Reshaping a minibinder against a bacterial DsrE family protein

The surface that the binder covers on this bacterial DsrE family protein centres on a short helix of phenylalanines and alanines. Charged residues lie at one edge of this hydrophobic patch, and a loop carrying glutamate, glycine and histidine lies at another. All structures here are models, and each verdict on whether an edit strengthens, weakens or maintains binding is computed rather than measured.

Target sequence: MTKIAVVVFADGETHGDQGRVANALELAKEAKNASSEVKIIFDGAGTKWVPILNGEDSKLSVEYRQVADTVHGACAFCAAAFGVKDEIKATGVRLLGEFEGHPSLHTLIVEGYTVVKF

Starting binder sequence: DPLRPEDVKEFLKLLKKFFQAKMPSQVAFAEMFKENFENDAKVFLKNAGGAMEWLGENKGDDPELQKVLKIFKKIQ

A model of the two together, with the target as the first chain:
């Protein structure tokens, strides 16, 4: 069984950043369509994407809705430090603080996930 | 109340020292908050404030963190 963790680190300042997020969503969609286990994690500056993607203000929101059910969560410390903690809570996306305020990517690796970062 | 640069500098110095001793992987966030202040004080307050809230809730018993929190309260 294929297990993929898609970790979004990319900010949203440039077209390149937006392209990285689009590619992350595309991988999650491909994996979901193939019946793989997929978990999307928003980390670092990528936590800012959670309220954007859950809204209607980004053209990526349509693509996001197709894979939103695979979202595992967002980094708790990073969400706080980027000022989006309350906005993420409002979306229902979990805040993950498993290791020193950050998601435990190590646990996912131990569980057999291939971690791909964007 | 305008942000006093000398108070912000003291806050960042103490925060960086706390991170270096207790959370060394987070030192980069102190540098980010410095850049936030240099570019937009509102972004600085939002981001550093969020981090201080998290630290107070999760590390609040640490006496060195309490020094950092006291300075931050002074500047907001």
């Amino acid at each position: 069984m294929t297990k993929i963790a898609v970790v979004v680190f990319a900010d949203g300042e440039t077209h390149g950043d937006q392209g990285r997020v689009a590619n992350a969503l595309e991988l999650a969609k491909e994996a979901k369509n193939a019946s793989s286990e997929v978990k999307i994690i928003f980390d670092g500056a990528g936590t800012k994407w959670v309220p954007i993607l859950n809204g209607e203000d980004s053209k990526l929101s349509v693509e996001y809705r197709q894979v939103a059910d695979t979202v595992h969560g967002a980094c708790a410390f990073c969400a706080a430090a980027f000022g989006v903690k309350d906005e993420i809570k409002a979306t229902g996306v979990r805040l993950l603080g498993e290791f020193e305020g950050h998601p435990s990517l190590h646990t996912l690796i131990v569980e057999g996930y291939t971690v791909v970062k964007f | 109340d305008p942000l006093r640069p000398e108070d912000v500098k003291e806050f960042l110095k103490l925060l960086k020292k706390f991170f270096q001793a207790k959370m060394p992987s987070q030192v980069a966030f102190a540098e980010m908050f410095k850049e936030n202040f240099e570019n937009d004080a509102k972004v600085f307050l939002k981001n550093a404030g969020g981090a201080m809230e998290w630290l107070g809730e999760n590390k609040g018993d640490d006496p060195e963190l309490q020094k950092v929190l006291k300075i931050f309260k002074k500047i907001q």

The 76-residue binder initially meets the target through its second and third helices. From helix 2, F29, M32 and F33 cover the patch formed by target F77, A81 and F82, while Q26 lies against target F77 and hydrogen-bonds to target H102. From helix 3, A51, W54 and L55 gather around target F77, and K46 and N47 rest near the end of the target helix. All edits are in the binder. Each variant is made from, and compared with, the best design so far, called the parent.

1. The variant combining Q26L, F29Y and E53D ranks worse than the starting design. Leucine at 26 still touches target F77, but it has no polar group to replace the glutamine's hydrogen bond to target H102. Y29 keeps target F77 and A81 but loses F82, and the shorter D53 gives up a marginal contact with target K85. Binder M32 gains contact with target A81. The missing hydrogen bond is a plausible cost, though the edits cannot be separated.

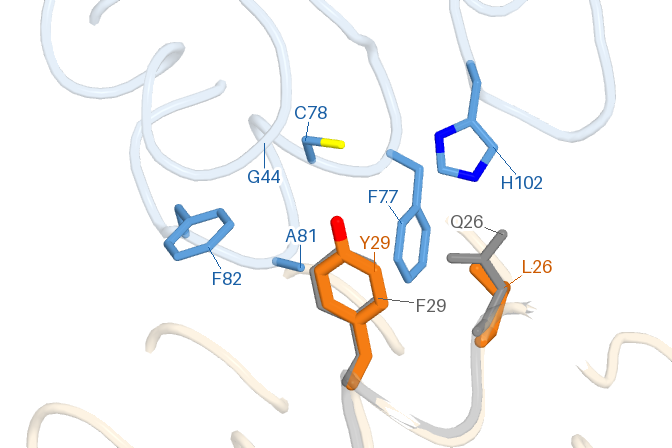
Edits F29Y and Q26L near target F77, A81, F82 and H102, with old side chains in gray, new ones in orange and target residues in blue. Each close-up shows one of several predicted models, with close polar atoms joined by dashes; the discussion ignores those that don't recur across predictions.

2. With F29H alone, computed binding falls sharply. The parent's phenylalanine, in helix 2, lies against target F77, A81 and F82, whereas the variant cannot be placed reliably on the target. Histidine is smaller and more polar, so in this background it probably covers the hydrophobic patch less well.

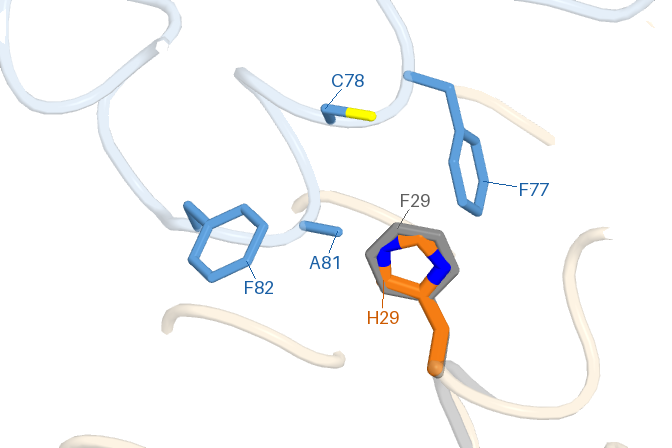
Edit F29H beside target F77, C78, A81 and F82.

3. Combining F29H with G50D and K59Y is expected to enhance affinity. H29 now touches the same target residues that phenylalanine did. In helix 3, G50 only grazed target A80, but D50 rests against it and forms a salt bridge with target K85, despite the like charge of target D86 nearby. Y59 brushes target E100, where lysine made no lasting contact. Binder M23 and P24 also reach E100, while K46, N47 and A51 lose some packing. Since F29H alone ranks far worse, one or both companion edits must make the difference. This variant becomes the parent.

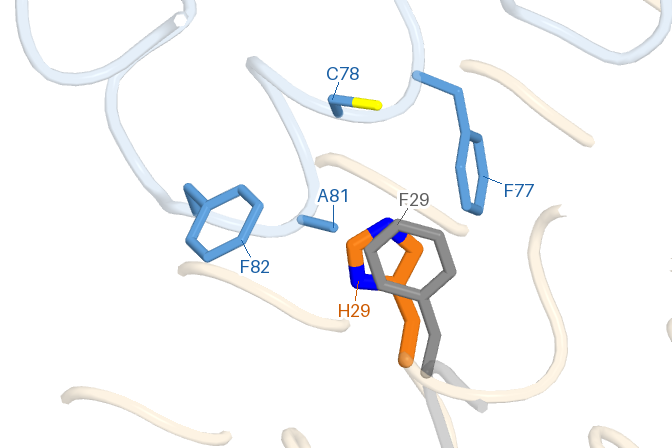
Edit F29H with target F77, C78, A81 and F82 around it.

4. N47F ranks far worse. In the parent, this helix 3 asparagine touches target A81 and hydrogen-bonds to its backbone. Phenylalanine spreads over target A81, F82 and G83 but cannot make that bond. Binder D50 is no longer close to the like charge of target D86, yet this brings no rescue. A small polar side chain seems to suit the end of the target helix better than a large ring.

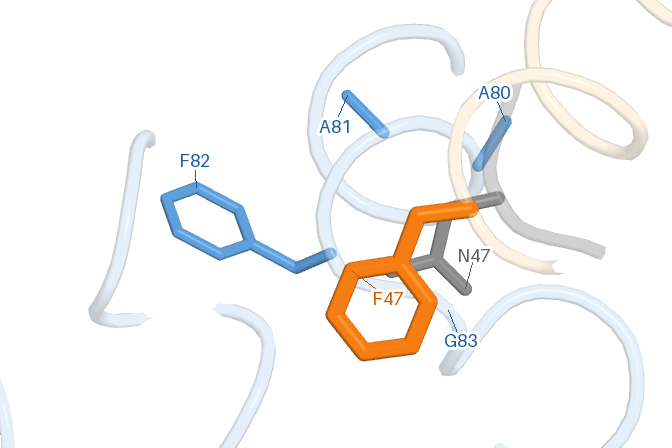
Edit N47F next to target A80, A81, F82 and G83.

5. Computed binding drops steeply when P24S is paired with Y59E. In the parent, P24 begins helix 2 and leans on target E100, which Y59 touches lightly. The variant has no dependable bound arrangement, so explanations are tentative. Serine removes the proline's rigidity, and glutamate could bring a repelling negative charge toward E100.

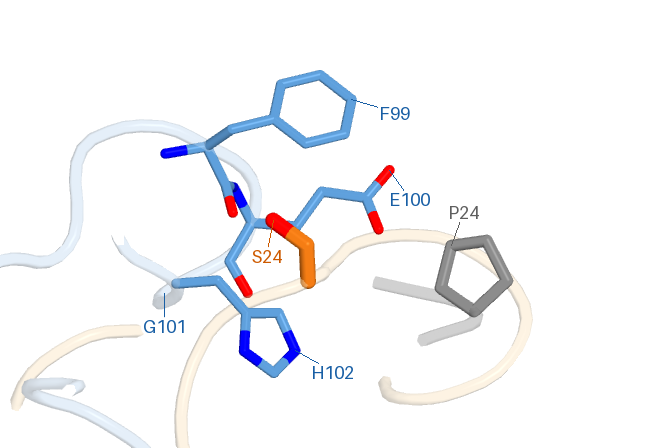
Edit P24S near target F99, E100, G101 and H102, with the variant laid onto the parent's pose.

6. Together, F19G and M32A are expected to reduce affinity greatly. The parent's F19, in helix 1, contacts target F77, and M32, in helix 2, covers target A81 and F82. How the variant would sit on the target is uncertain. Both edits strip away hydrophobic bulk, and glycine may also loosen helix 1.

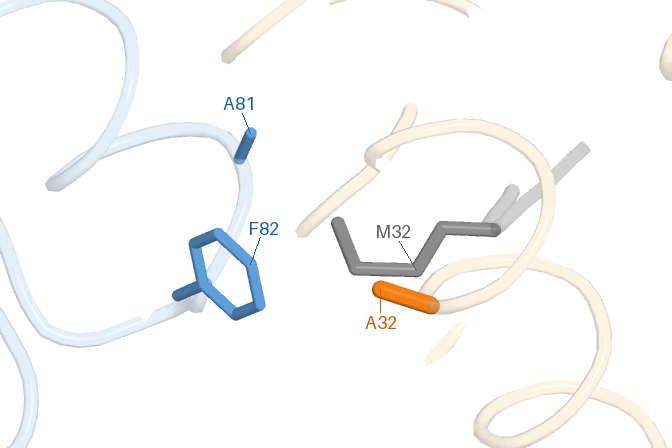
Edit M32A beside target A81 and F82.

7. F19L ranks better. Leucine touches target F77 just as phenylalanine did, so the contacts do not explain the gain. Unlike glycine, it preserves hydrophobic bulk and favors a helix, and it may fit the available space more comfortably than a ring. The edit is carried forward into the new parent.

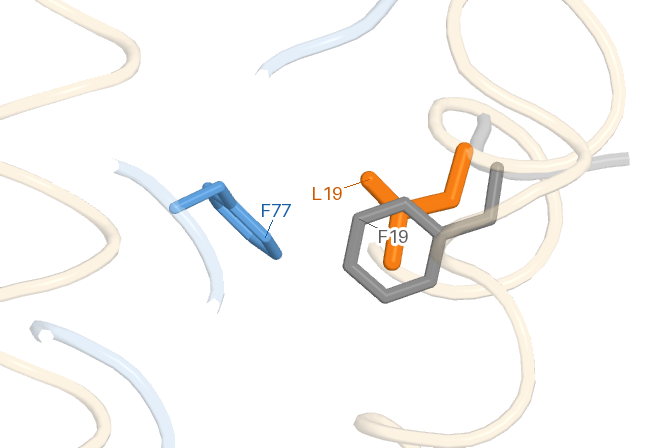
Edit F19L next to target F77.

8. L3V, E31P and L65V together send computed binding far down, and no trustworthy complex emerges. None of these positions, in the opening loop, helix 2 and helix 4 respectively, holds a steady contact with the target in the parent. E31P is the likeliest cause, although it is not tested alone. Proline lacks the backbone hydrogen that a helix needs, and here it interrupts the one carrying binder H29, M32 and F33.

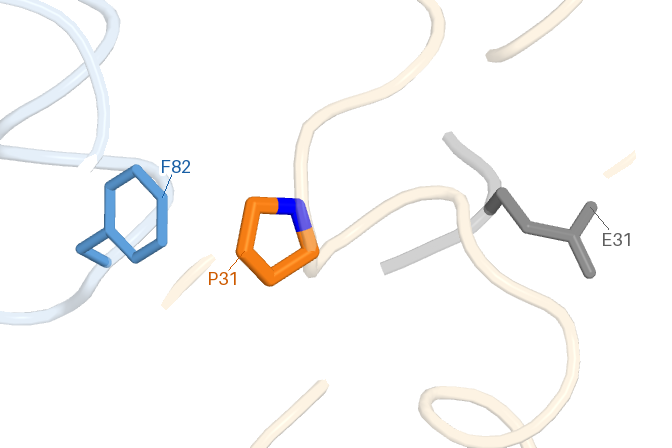
Edit E31P near target F82, with the variant superimposed on the parent's pose.

9. The pair Q26F and F33L ranks much worse. The parent's Q26 rests on target F77 and H102, and hydrogen-bonds to both H102 and the backbone of target E100. Binder F33 covers target A81. The variant's position on the target is unresolved, but phenylalanine at 26 could supply neither hydrogen bond, and leucine at 33 offers a smaller surface.

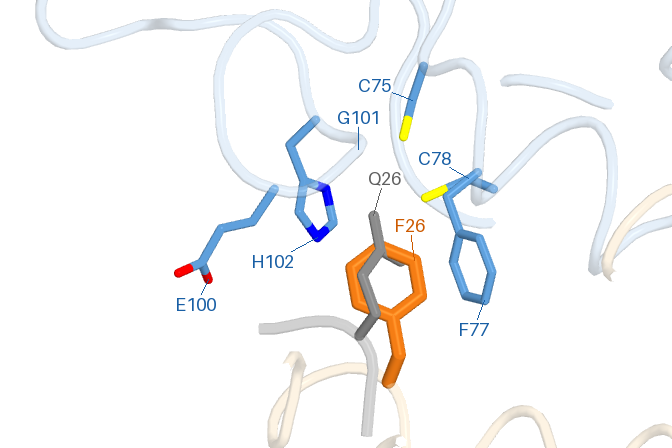
Edit Q26F among target F77, E100, G101 and H102.

10. A large loss of affinity is predicted for Q26F with M32F and F33M, and again the binder finds no convincing placement. The edits at 32 and 33 swap a flexible chain and a rigid ring over target A81 and F82, which preserves composition but changes shape. Q26F is shared with the previous variant, casting suspicion on the loss of the glutamine's hydrogen bonds without proving it responsible.

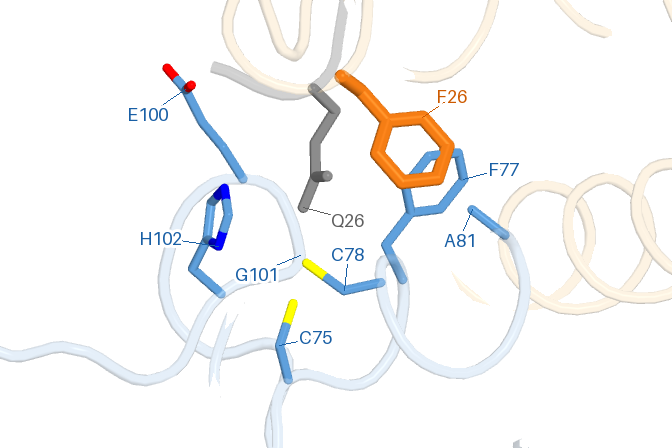
Edit Q26F near target F77, E100 and H102, with the variant laid onto the parent's pose.

11. With A30V and L65V, computed binding goes up. Neither position, in helix 2 or helix 4, has a lasting contact with the target before or after, so the interface offers no direct explanation. A change in the binder's internal packing is possible. Both edits pass into the new parent, and the result suggests that L65V was not the main problem in variant 8.

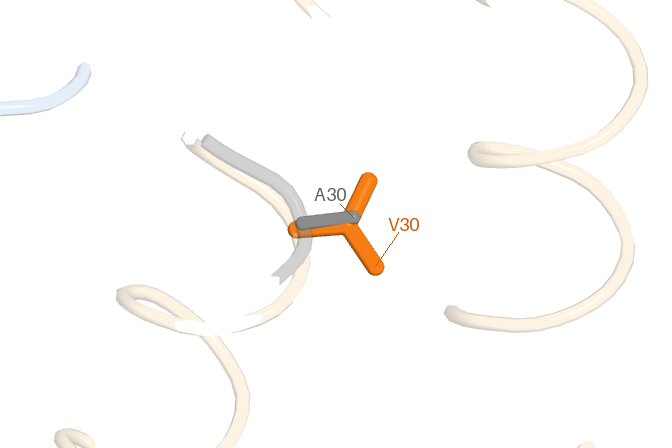
Edit A30V, with no target residue close enough to be drawn.

12. S25A is expected to reduce affinity substantially. Near the start of helix 2, the parent's serine hydrogen-bonds to target H102, which alanine only grazes. Across the interface, binder N47 also loses its bond to the backbone of target A81. Since the edit removes just a hydroxyl group, that group appears to help seat the binder as a whole.

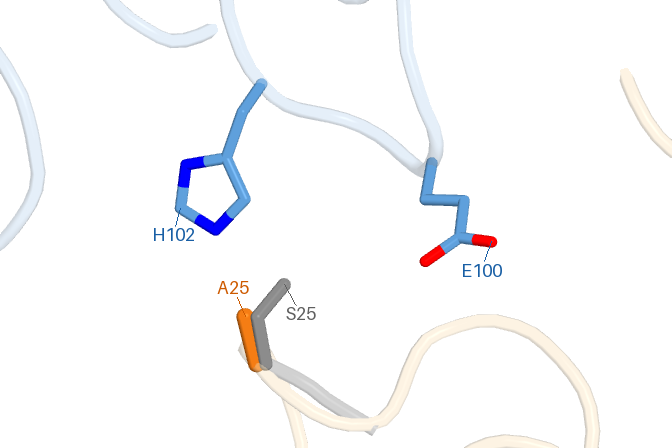
Edit S25A beside target E100 and H102.

13. A variant carrying A41K and D50G ranks worse. Position 41, in helix 3, stays clear of the target with either side chain. D50 rests against target A80 and K85, whereas glycine hardly reaches them. Binder K46 trades the salt bridge it makes with target D86 in the parent for packing and a backbone hydrogen bond at target G83. A weaker grip on the charged edge is the more likely cause.

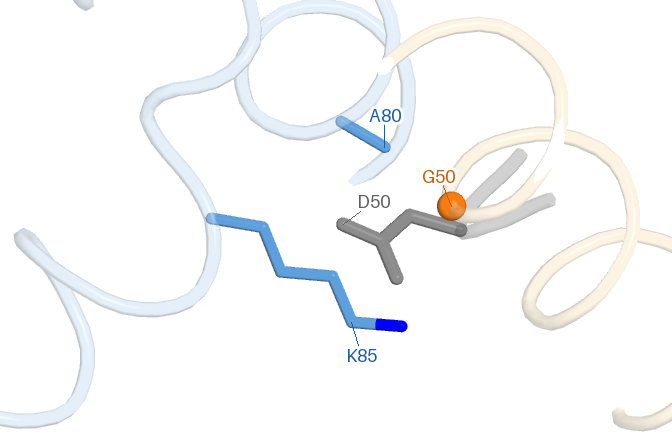
Edit D50G next to target A80 and K85.

14. Computed binding goes down with H29F, D50G and P63K. Phenylalanine keeps the histidine's contacts with target F77, A81 and F82 and adds C78, while position 63, in helix 4, remains away from the target. G50 retains only a faint touch on target A80. Binder K46 again loses its salt bridge, and N47 loses its hydrogen bond to target A81. These losses may outweigh the gains, which include a backbone hydrogen bond from binder S25 to target E100.

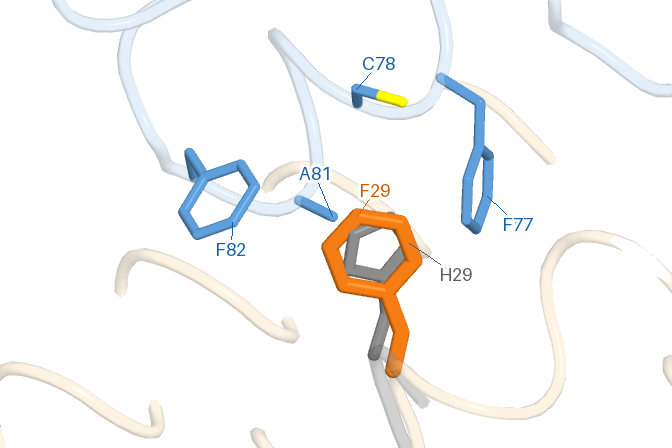
Edit H29F among target F77, C78, A81 and F82.

15. K46E with A51S is expected to reduce affinity. Reversing the charge at 46 removes the salt bridge with target D86, and the glutamate finds no steady partner. S51 keeps the alanine's contact with target F77 and adds a hydrogen bond to the backbone of target A81. The lost charge pair is a reasonable suspect, although placing a hydroxyl beside the hydrophobic patch could also carry a cost.

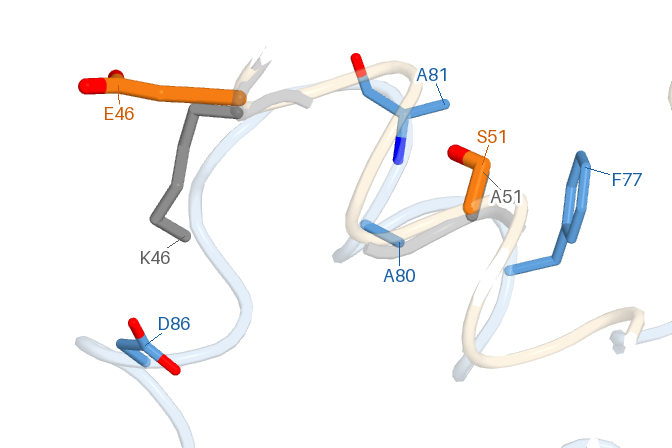
Edits A51S and K46E near target F77, A80, A81 and D86.

16. A51L ranks far below the parent. Leucine touches target A80 as well as F77, and binder L19 regains a contact with F77 that the parent lacks. Along helix 3, however, K46 loses its salt bridge with target D86, W54 leaves target G97, and L55 leaves F77. The larger side chain seems to act as a wedge where alanine lets the helix lie close.

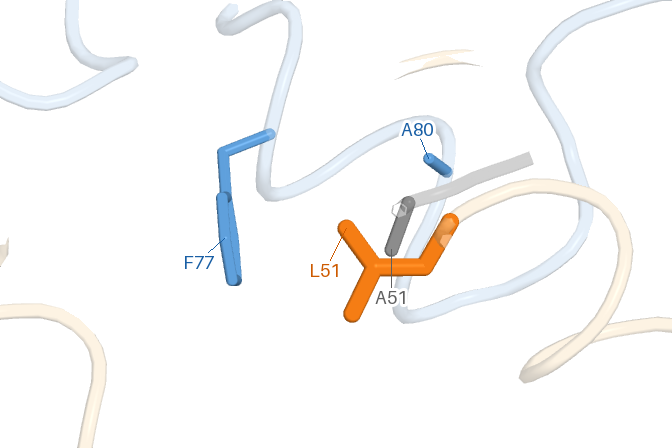
Edit A51L against target F77 and A80.

17. Q26S brings a large fall in computed binding. Serine still touches target F77 and hydrogen-bonds to target H102, but it loses the glutamine's packing against H102 and its bond to the backbone of target E100. Binder H29 also slips off target F82. Polarity alone is apparently insufficient here, and the length and amide group of glutamine both seem to matter.

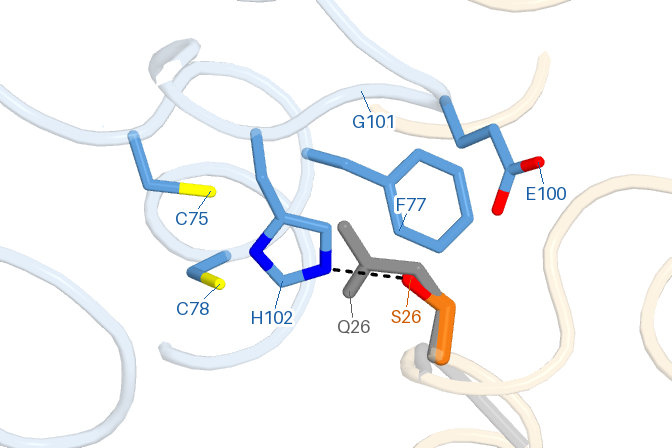
Edit Q26S among target F77, E100, G101 and H102.

18. The combination of H29F and D50G ranks worse. The contacts change as in variant 14, so P63K is not needed for that decline. F29 adds target C78, but G50 lets go of target K85, and binder K46 and N47 lose their polar links to the target. Every variant that restores G50 loses the salt bridge between binder K46 and target D86. This suggests that D50 helps position helix 3, though D50G is never tested alone.

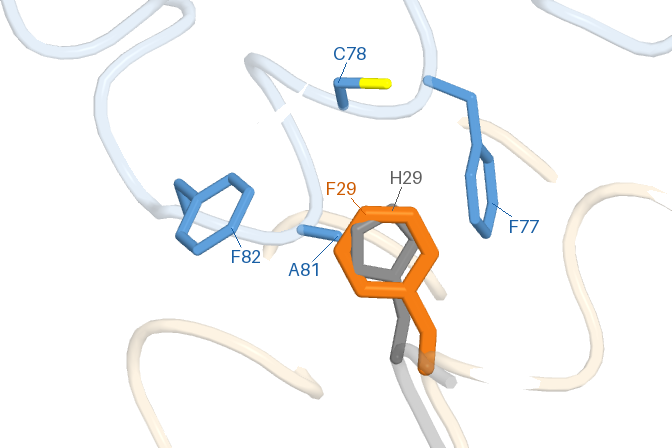
Edit H29F beside target F77, C78, A81 and F82.

The best design overall is variant 11, which carries F19L, F29H, A30V, G50D, K59Y and L65V. It ranks far better than the starting design, and its interface is predicted with confidence.

Final binder sequence: DPLRPEDVKEFLKLLKKFLQAKMPSQVAHVEMFKENFENDAKVFLKNAGDAMEWLGENYGDDPEVQKVLKIFKKIQ

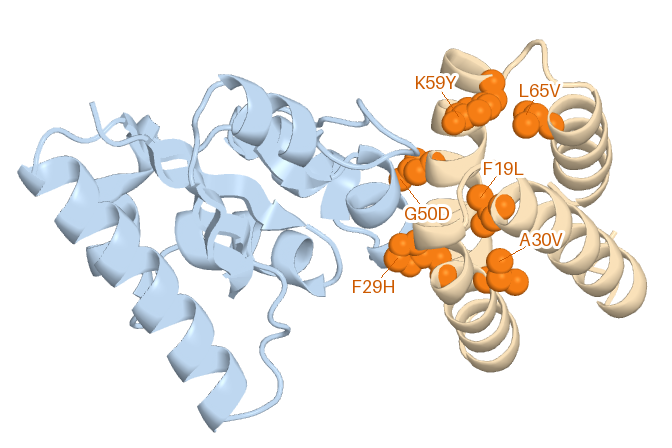
The whole final complex, with the target in pale blue, the binder in pale orange and side chains that differ from the start as orange spheres.

The predictions favor a closely fitted cover over target F77, A81 and F82, supplied by hydrophobic side chains at binder M23, M32, F33, W54 and L55 and a small alanine at 51. A ring at 29 completes the cover, with histidine favored only in the company of D50 and Y59. Just beside the interface, leucine is preferred to phenylalanine at 19.

Around this centre, the models favor polar side chains of the right reach. Binder S25 and Q26 hydrogen-bond to target H102, Q26 also reaches the backbone of target E100, and N47 bonds to the backbone of target A81. At the charged edge, binder K46 pairs with target D86 and E53 with target K85, while D50 rests against target A80 and K85.

The predictions argue against bulk at 47 or 51, removing the hydroxyl at 25, and shortening Q26. With less certainty, because these edits come in combinations, they also disfavor a hydrophobic residue at 26, a negative charge at 46 or 59, glycine at 19 or 50, and proline in the middle of helix 2. Extra hydrophobic contact is not expected to help when it comes at the expense of the surrounding hydrogen bonds and salt bridges.